# Mutating a nanobody against a putative pterin-4-alpha-carbinolamine dehydratase

A phenylalanine juts from a helix of the target, a putative pterin-4-alpha-carbinolamine dehydratase from Acidobacteriota. A threonine, an arginine and a glutamate share the helix, and a beta strand runs nearby.

Target sequence: MSDPLDSTQLNAALATLPGWSLQGNAIQRQFTITSFPDAVAVLTRLAFEAESVDHHPDFVLEYRRLTVRFWTHTANGVTQKDVDGARTAERLVGQYAVFEK

Starting nanobody: EVQLVESGGGLVQPGGSLRLSCAASGFTLSKYNTGWFRQAPGQEREFVALILAIGGYTDYSDSAKGRFTISRDNAKNTVYLQMNSLKPEDTGVYFCAALEIGQVISIVPTKFYWGQGTQVTVSS

Predicted starting complex, target first:
Amino acid sequence: MSDPLDSTQLNAALATLPGWSLQGNAIQRQFTITSFPDAVAVLTRLAFEAESVDHHPDFVLEYRRLTVRFWTHTANGVTQKDVDGARTAERLVGQYAVFEK
Amino acid sequence: EVQLVESGGGLVQPGGSLRLSCAASGFTLSKYNTGWFRQAPGQEREFVALILAIGGYTDYSDSAKGRFTISRDNAKNTVYLQMNSLKPEDTGVYFCAALEIGQVISIVPTKFYWGQGTQVTVSS
């Protein structure tokens, strides 16, 4: 069930996801990975994960800067699947060396 | 017809070695980022190793580092996983997957290719 989160639920979720923010109808975060090959590796692993759970983010890769954006088209907004995706992205990116900002 | 076919699995004693192959047909594997994954019964599929199309850069899970080596043979359109110092914890079905990443854009799910898997059993 892909019900959109209300503002209370969304704010609670974002409080546990530092660096993620609401941008339009999606949540997103930009990561700056310390090397380009690692940035491509992170993108690739996130894509494999998204395929396995059938819930895909938008990606933008600009050299070592990877932006990951989650939203649910059928809900035209953010659902729990998007929050789960963001947590997975955090766990996976945490395996790599990144710049704080 | 497009497919990935894994081979090289089998039964091996702890400390032994196996070389898995992931052969592609219907597309040029060297243009894809290729990964190996494994799944033990009752567990989620786990990342093992990755080789990028660009530069041949490789990455490994913590459990694979130092023991496993991923490589690519473009002439044979095949990616390999050399597994050394095998442990019972390495037991599972090993899958290869290929993902085309062109530009900085969203990834379309239909651009993934997964193999059927090959069983690796490490047991005394």

All structures and outcomes described here come from computation, and none from experiment. Numbering is sequential along each chain and follows no antibody scheme.

That phenylalanine, target F48, initially meets binder F37, A97, L99 and F112. In the binder's CDR1, N33 hydrogen-bonds to target T44. CDR2 covers target P37, V40, A41 and Y96, while CDR3 reaches the strand at target F59 and V60. Each step mutates the current lead, the best nanobody so far.

## Step 1: L52V + I107L + F112A

What happens when two side chains shrink and a third changes its branching? The combination is predicted to be damaging, so the starting design stays. Binder L52 rests on target P37 and V40, I107 on target A47 and F59, and F112 on target F48 and E51. The variant has no reliable pose. Losing the F112 ring may uncover target F48, though any of the mutations could contribute.

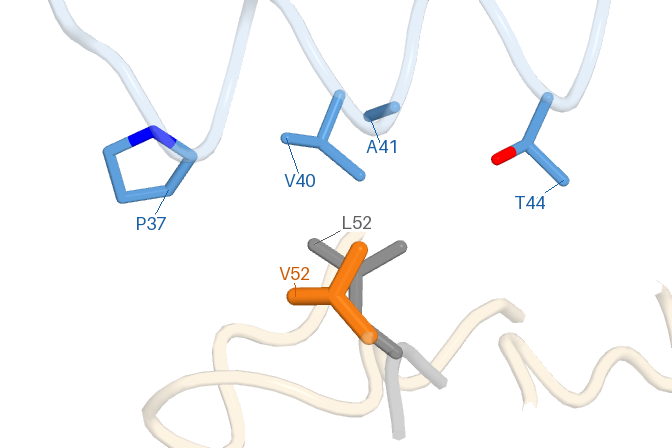
L52V near target P37, V40, A41 and T44, with the old side chain gray, the new one orange and target residues blue. Here and below, any dashes link polar atoms that lie close in one sampled model; the description keeps to bonds found in a majority of the models.

## Step 2: Y57V + I101F + F112M

Can CDR3 gain one aromatic ring while the binder gives up two others? The modelled interaction gets weaker, and nothing is kept. Beforehand, Y57 touches target P37, I101 touches target L43, and F112 lies against target F48 and E51. The new contacts are uncertain, but flexible methionine may be a poor substitute for a flat ring.

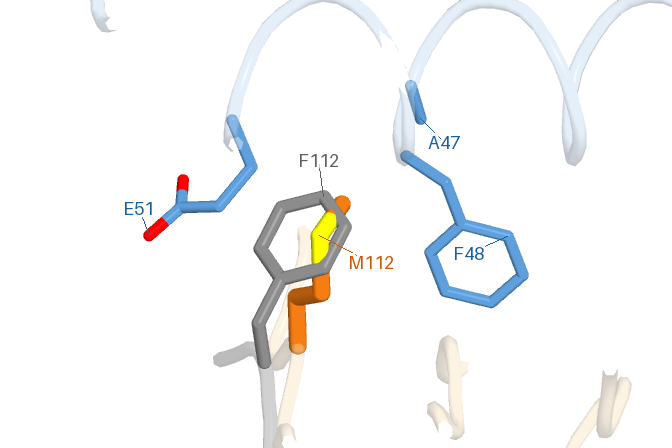
F112M beside target A47, F48 and E51.

## Step 3: Y57I + A97Y

What if a tyrosine leaves CDR2 and another enters CDR3? This pair is predicted to be damaging and is dropped. Y57I removes the ring lying on target P37, while A97Y puts a large ring where a methyl group meets target F48. Crowding there is plausible, although no dependable pose confirms it.

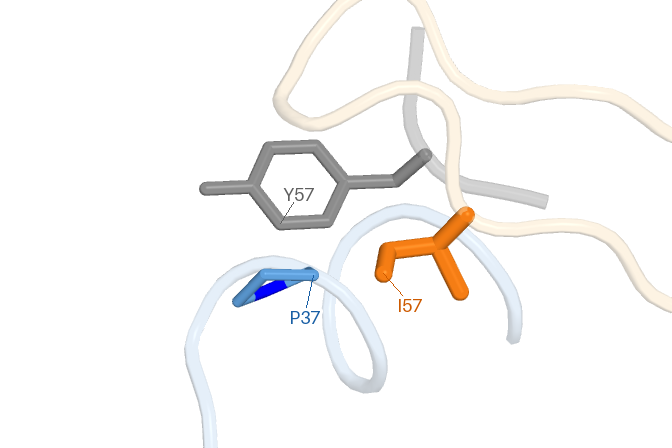
Y57I next to target P37.

## Step 4: L52V + I105N

How does a shorter residue at 52 fare alongside a polar one at 105? The pair is predicted to be tolerated, without displacing the current lead. The pose shifts, taking binder position 52 from target P37 and V40 to A41 and T44. Position 105 stays marginal, grazing target L61 and E62 instead of F59. Binder L50 gains target F48 as A97 loses it, one of several exchanges that may cancel out.

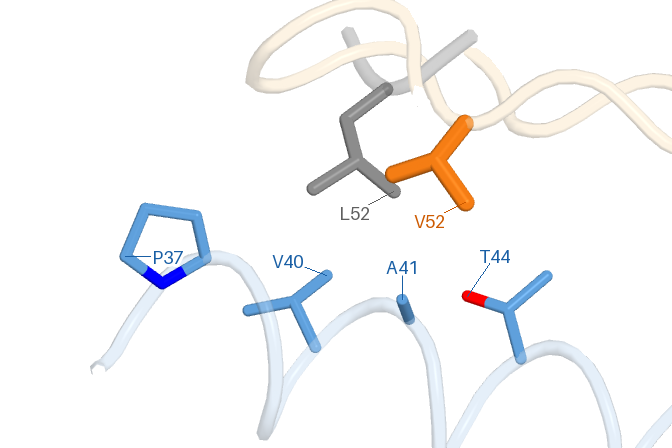
L52V among target P37, V40, A41 and T44.

## Step 5: L50S + D59K

What follows from a small polar residue and a charge reversal in CDR2? The modelled interaction gets much weaker, and both are discarded. Binder L50 covers target A41 and T44, and D59 hydrogen-bonds to target Y96. The variant cannot be placed confidently. Serine probably sacrifices hydrophobic packing, while lysine may disrupt the bond and repel nearby target R45.

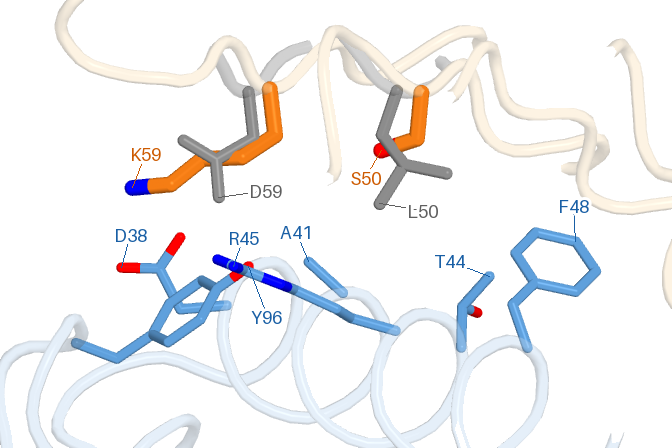
L50S and D59K with target D38, A41, T44, R45, F48 and Y96.

## Step 6: N33D + Y57I + P109R

How does the binder respond to two new charges and an isoleucine at 57? The set is predicted to be advantageous and becomes the current lead. D33 keeps asparagine's hydrogen bond to target T44. I57 gives up target P37, and R109 loses proline's faint touch on target E51 and H56.

In a shifted pose, binder F37 gains target E51 and S52, and the backbone of binder R45 bonds to target S52, although some packing is lost, including A97 on target F48. The benefit may come from this repositioning, but no single mutation can claim it.

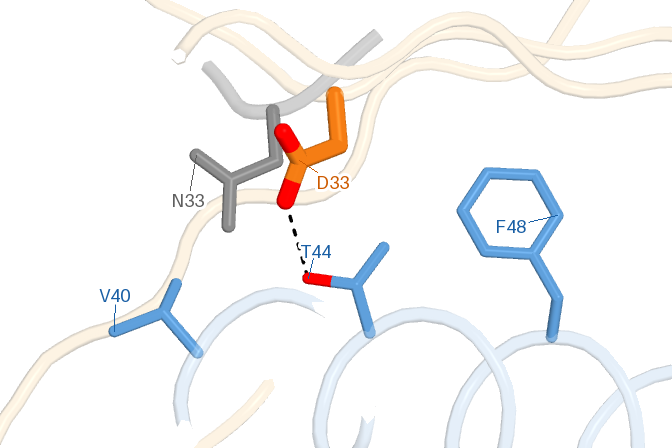
N33D near target V40, T44 and F48.

## Step 7: L99H + V108Y

Can rings replace two aliphatic side chains in CDR3? These mutations are predicted to be severely damaging, so the current lead stands. L99 sits against target T44 and F48. V108 nestles among target L43, F59 and L61, pairing its backbone with that of target F59. No trustworthy pose emerges. Histidine may be too polar for its site, or tyrosine ill-shaped for the other.

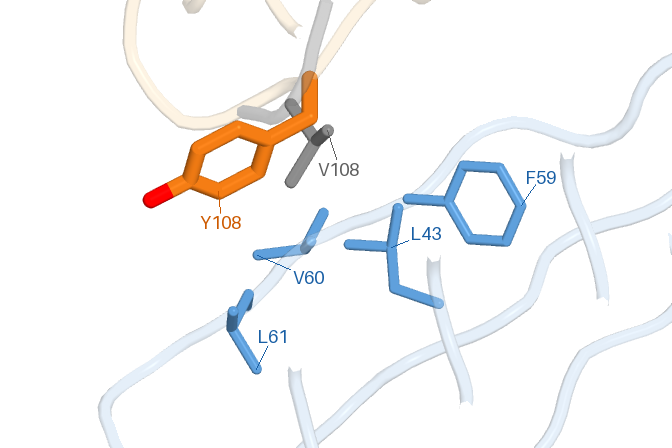
V108Y with target L43, F59, V60 and L61.

## Step 8: D33N + T34A

What does restoring asparagine do when its neighbour becomes alanine? The modelled interaction gets weaker, and D33 and T34 remain. Position 33 still hydrogen-bonds to target T44, position 34 still grazes target F48, and binder I101 even gains target L43. The contacts do not explain the decline.

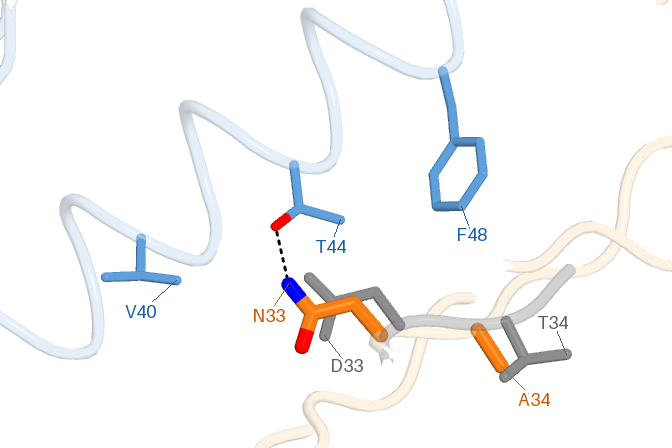
D33N and T34A beside target V40, T44 and F48.

## Step 9: I54G + L99V + S106V

What comes of a glycine in CDR2 and two valines in CDR3? A much weaker modelled interaction results, and the variant is set aside. In the current lead, I54 brushes target P37 and V40, L99 covers target T44 and F48, and S106 touches target E62 while bonding backbone to backbone with target L61. With no reliable new pose, one inference is that V99 is too short to reach across the helix.

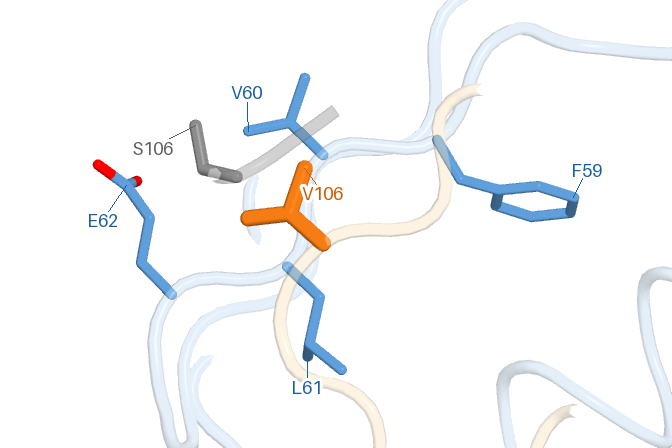
S106V near target F59, V60, L61 and E62, with the variant laid onto the earlier design's pose.

## Step 10: D33S + L50Y + L99F

Does the target helix accept a serine and two aromatic rings? The trio is predicted to be highly damaging and is not retained. D33 bonds to target T44, L50 now lies on target R45 and F48, and L99 meets target T44 and F48. The variant's placement is unresolved, but enlarging both leucines could overcrowd target F48.

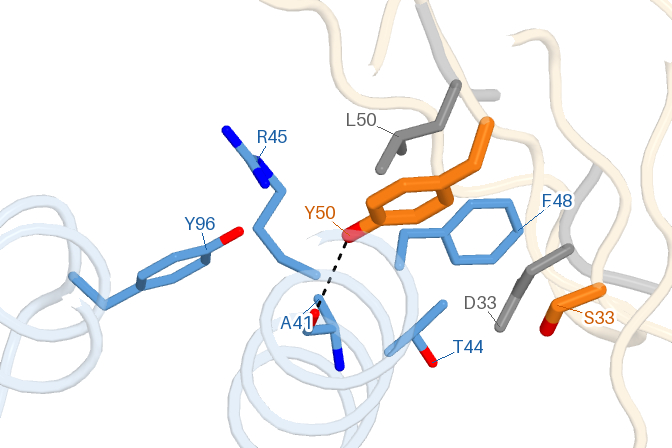
L50Y and D33S with target A41, T44, R45, F48 and Y96.

## Step 11: G35S + I54Y + L99T

How do three hydroxyl-bearing side chains fare? The modelled interaction gets far weaker, leaving the current lead in place. G35 only skims target F48, as I54 does target P37 and V40, whereas L99 packs against target T44 and F48. No convincing pose is found. Every replacement of L99 so far accompanies a large loss, which suggests that leucine's shape matters, though other mutations always come along.

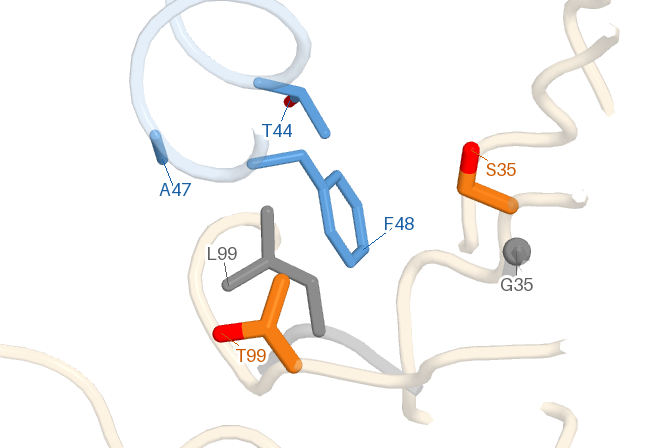
L99T and G35S near target T44, A47 and F48.

## Step 12: D33T + Q103I + S106G

What if three hydrogen-bonding residues change together? They are predicted to be tolerated, but are not carried forward. T33 loses the bond to target T44 and packs against target T44 and F48. I103 cannot make glutamine's bond to the target L61 backbone. G106 loses target E62 yet keeps its bond to target L61, which needs no side chain. New packing by binder D59 on target R45 and I101 on target L43 may compensate.

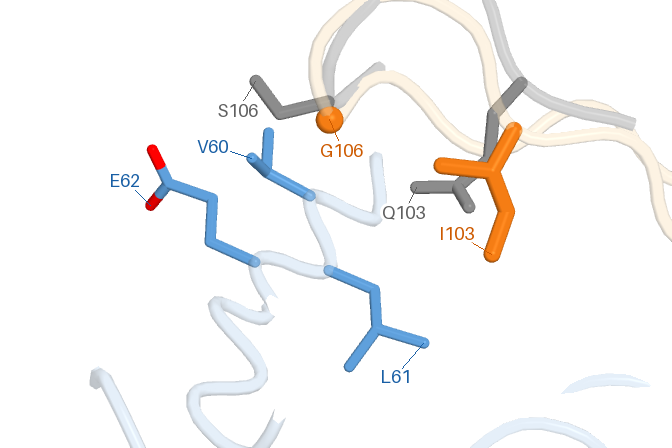
S106G and Q103I along target V60, L61 and E62.

## Step 13: I105H + S106G

What does the same glycine do beside a histidine? The modelled interaction is essentially unchanged, and the current lead stays. Neither isoleucine nor histidine at 105 holds a lasting contact. G106 again gives up target E62 and preserves the backbone bond to target L61, suggesting that the serine side chain contributes little.

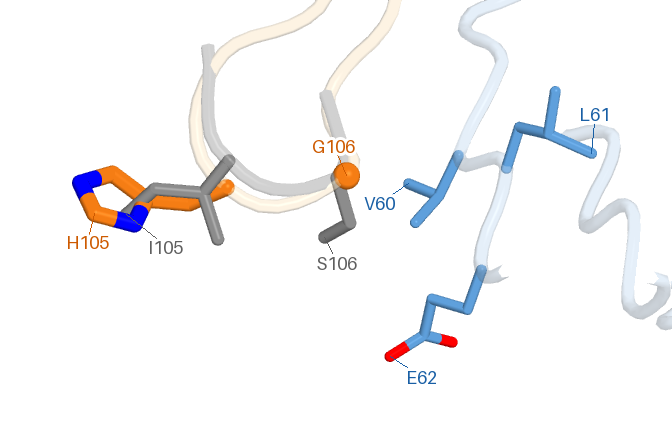
S106G and I105H beside target V60, L61 and E62.

## Step 14: T34V + G35E + I54L

How much do three lightly contacting positions matter? Mutating them this way is predicted to be very damaging, and none of the changes survives. T34 and G35 graze target F48, while I54 grazes target P37 and V40. The variant lacks a dependable pose. Glutamate at 35 may force bulk and charge into a tight space near target F48.

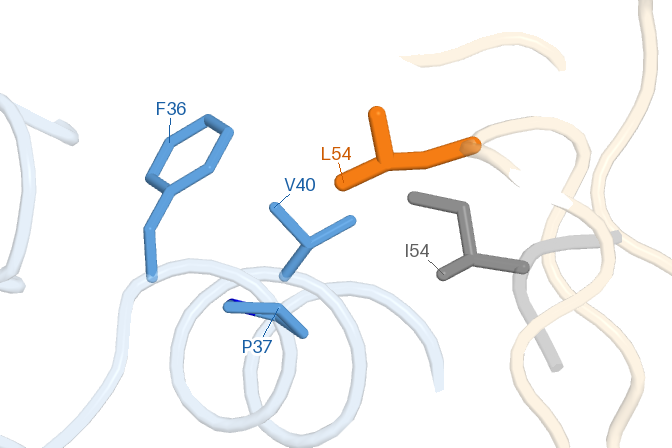
I54L near target F36, P37 and V40.

## Step 15: L52T + I105N

What happens when two hydrophobic residues turn polar? The modelled interaction gets stronger, making this the current lead. T52 keeps leucine's contact with target A41 but releases target T44, and position 105 still has no steady partner. Binder L50 picks up target T44, while I54 and I57 settle on target P37. The smaller threonine may let CDR2 fit more closely, although N105 could also contribute.

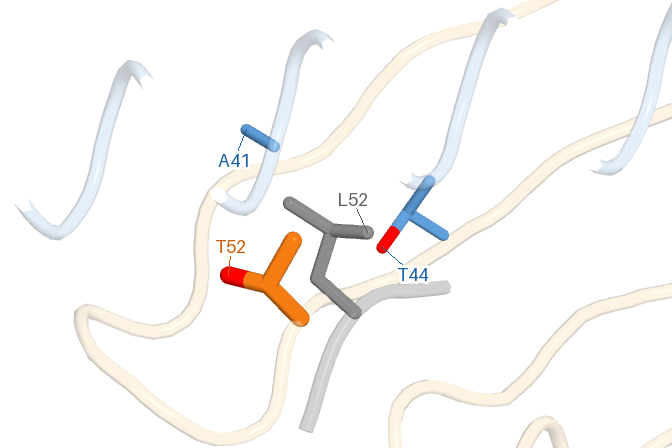
L52T beside target A41 and T44.

## Step 16: D33S + S106R + V108W

How do two large residues facing the strand fare with a serine at 33? Together they are predicted to be damaging and are rejected. S33 preserves the bond to target T44. R106 trades its backbone bond with target L61 for a salt bridge to target E62. W108 stops packing against target F59, keeps their backbone pairing, and bonds to the target L61 backbone, which binder Q103 releases. The new polar contacts may not repay the disturbed fit along the strand.

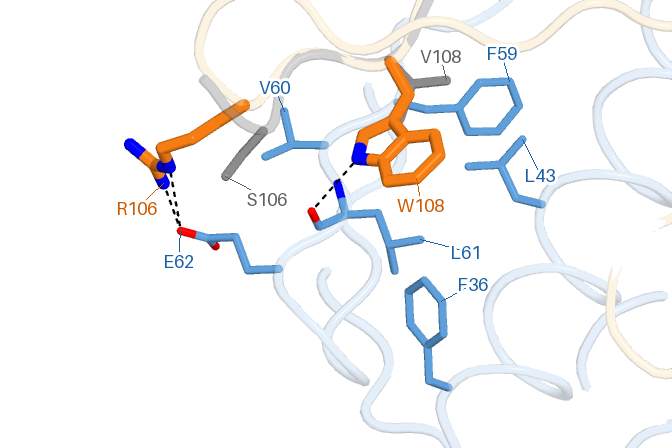
V108W and S106R with target F36, L43, F59, V60, L61 and E62.

## Step 17: I101Y + S106V

What does extra bulk at these two CDR3 positions bring? The modelled interaction gets weaker, so neither mutation is adopted. Y101 touches target L43 as isoleucine does. V106 retains the backbone bond to target L61 and adds packing on target V60 and E62, but binder V108 loses target V60. The valines may compete for that surface, though the contacts give no clear explanation.

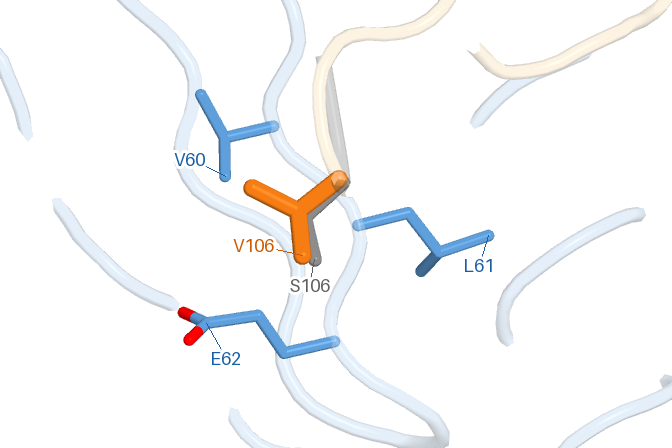
S106V against target V60, L61 and E62.

## Step 18: D33S + T110L

What if serine at 33 is paired with leucine at 110? This pair is predicted to be advantageous and joins the current lead. S33 maintains aspartate's hydrogen bond and packing with target T44. Where T110 has no stable contact, L110 reaches target F59. That added hydrophobic contact is a plausible cause, although neither mutation is tested alone.

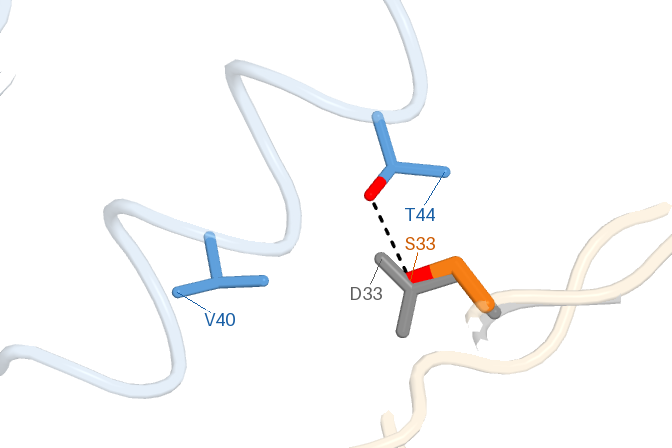
D33S near target V40 and T44.

## Step 19: T34Y + D59G

What results from adding a ring in CDR1 and removing a charge in CDR2? The changes are predicted to be tolerated, and the current lead is kept. Y34, like threonine, only brushes target F48. G59 loses aspartate's salt bridge to target R45 and hydrogen bond to target Y96. Binder S33 also leaves target T44, while W114 gains a bond to target E51. The lost polar contacts may be worth little, or that gain may offset them.

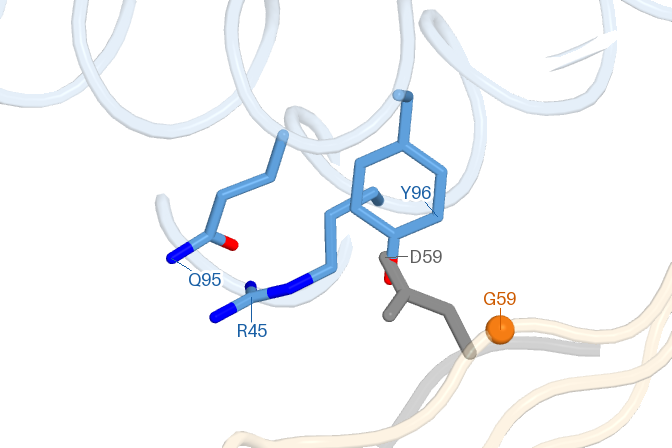
D59G with target R45, Q95 and Y96.

## The design carrying N33S + L52T + Y57I + I105N + P109R + T110L

The best design comes from step 18 and builds on steps 6 and 15. Its modelled interaction is much stronger than that of the starting nanobody, and its interface is predicted with moderate confidence.

Final sequence: EVQLVESGGGLVQPGGSLRLSCAASGFTLSKYSTGWFRQAPGQEREFVALITAIGGITDYSDSAKGRFTISRDNAKNTVYLQMNSLKPEDTGVYFCAALEIGQVNSIVRLKFYWGQGTQVTVSS

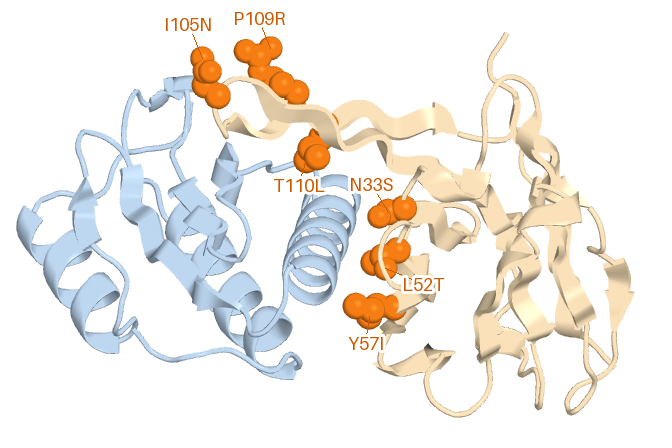
The whole final complex, with the target pale blue, the binder pale orange and side chains that differ from the start as orange spheres.

## What this target wants from a binder

The predictions favor a hydrophobic surround for target F48, built from binder F37, F47, L50, L99 and F112. Leucine is the safest choice at 50 and 99, since every combination replacing either is predicted to be severely damaging.

Along the strand, they favor backbone pairing from binder 106 and 108 to target L61 and F59. Position 106 suits a small residue, serine or glycine, while valine at 108 and leucine at 110 pack against target F59.

In CDR2, the favored arrangement has a compact threonine at 52 against target A41, with isoleucines at 54 and 57 over target P37. Binder S33 bonds to target T44, and D59 to target R45 and Y96, but these polar links appear replaceable.

The predictions discourage added bulk or charge close to target F48, particularly at binder 35, 50, 97 and 99. They also disfavor combinations that remove the F112 ring, put lysine at 59, or enlarge 106 or 108. Because mutations always come in groups here, each of these preferences remains an inference.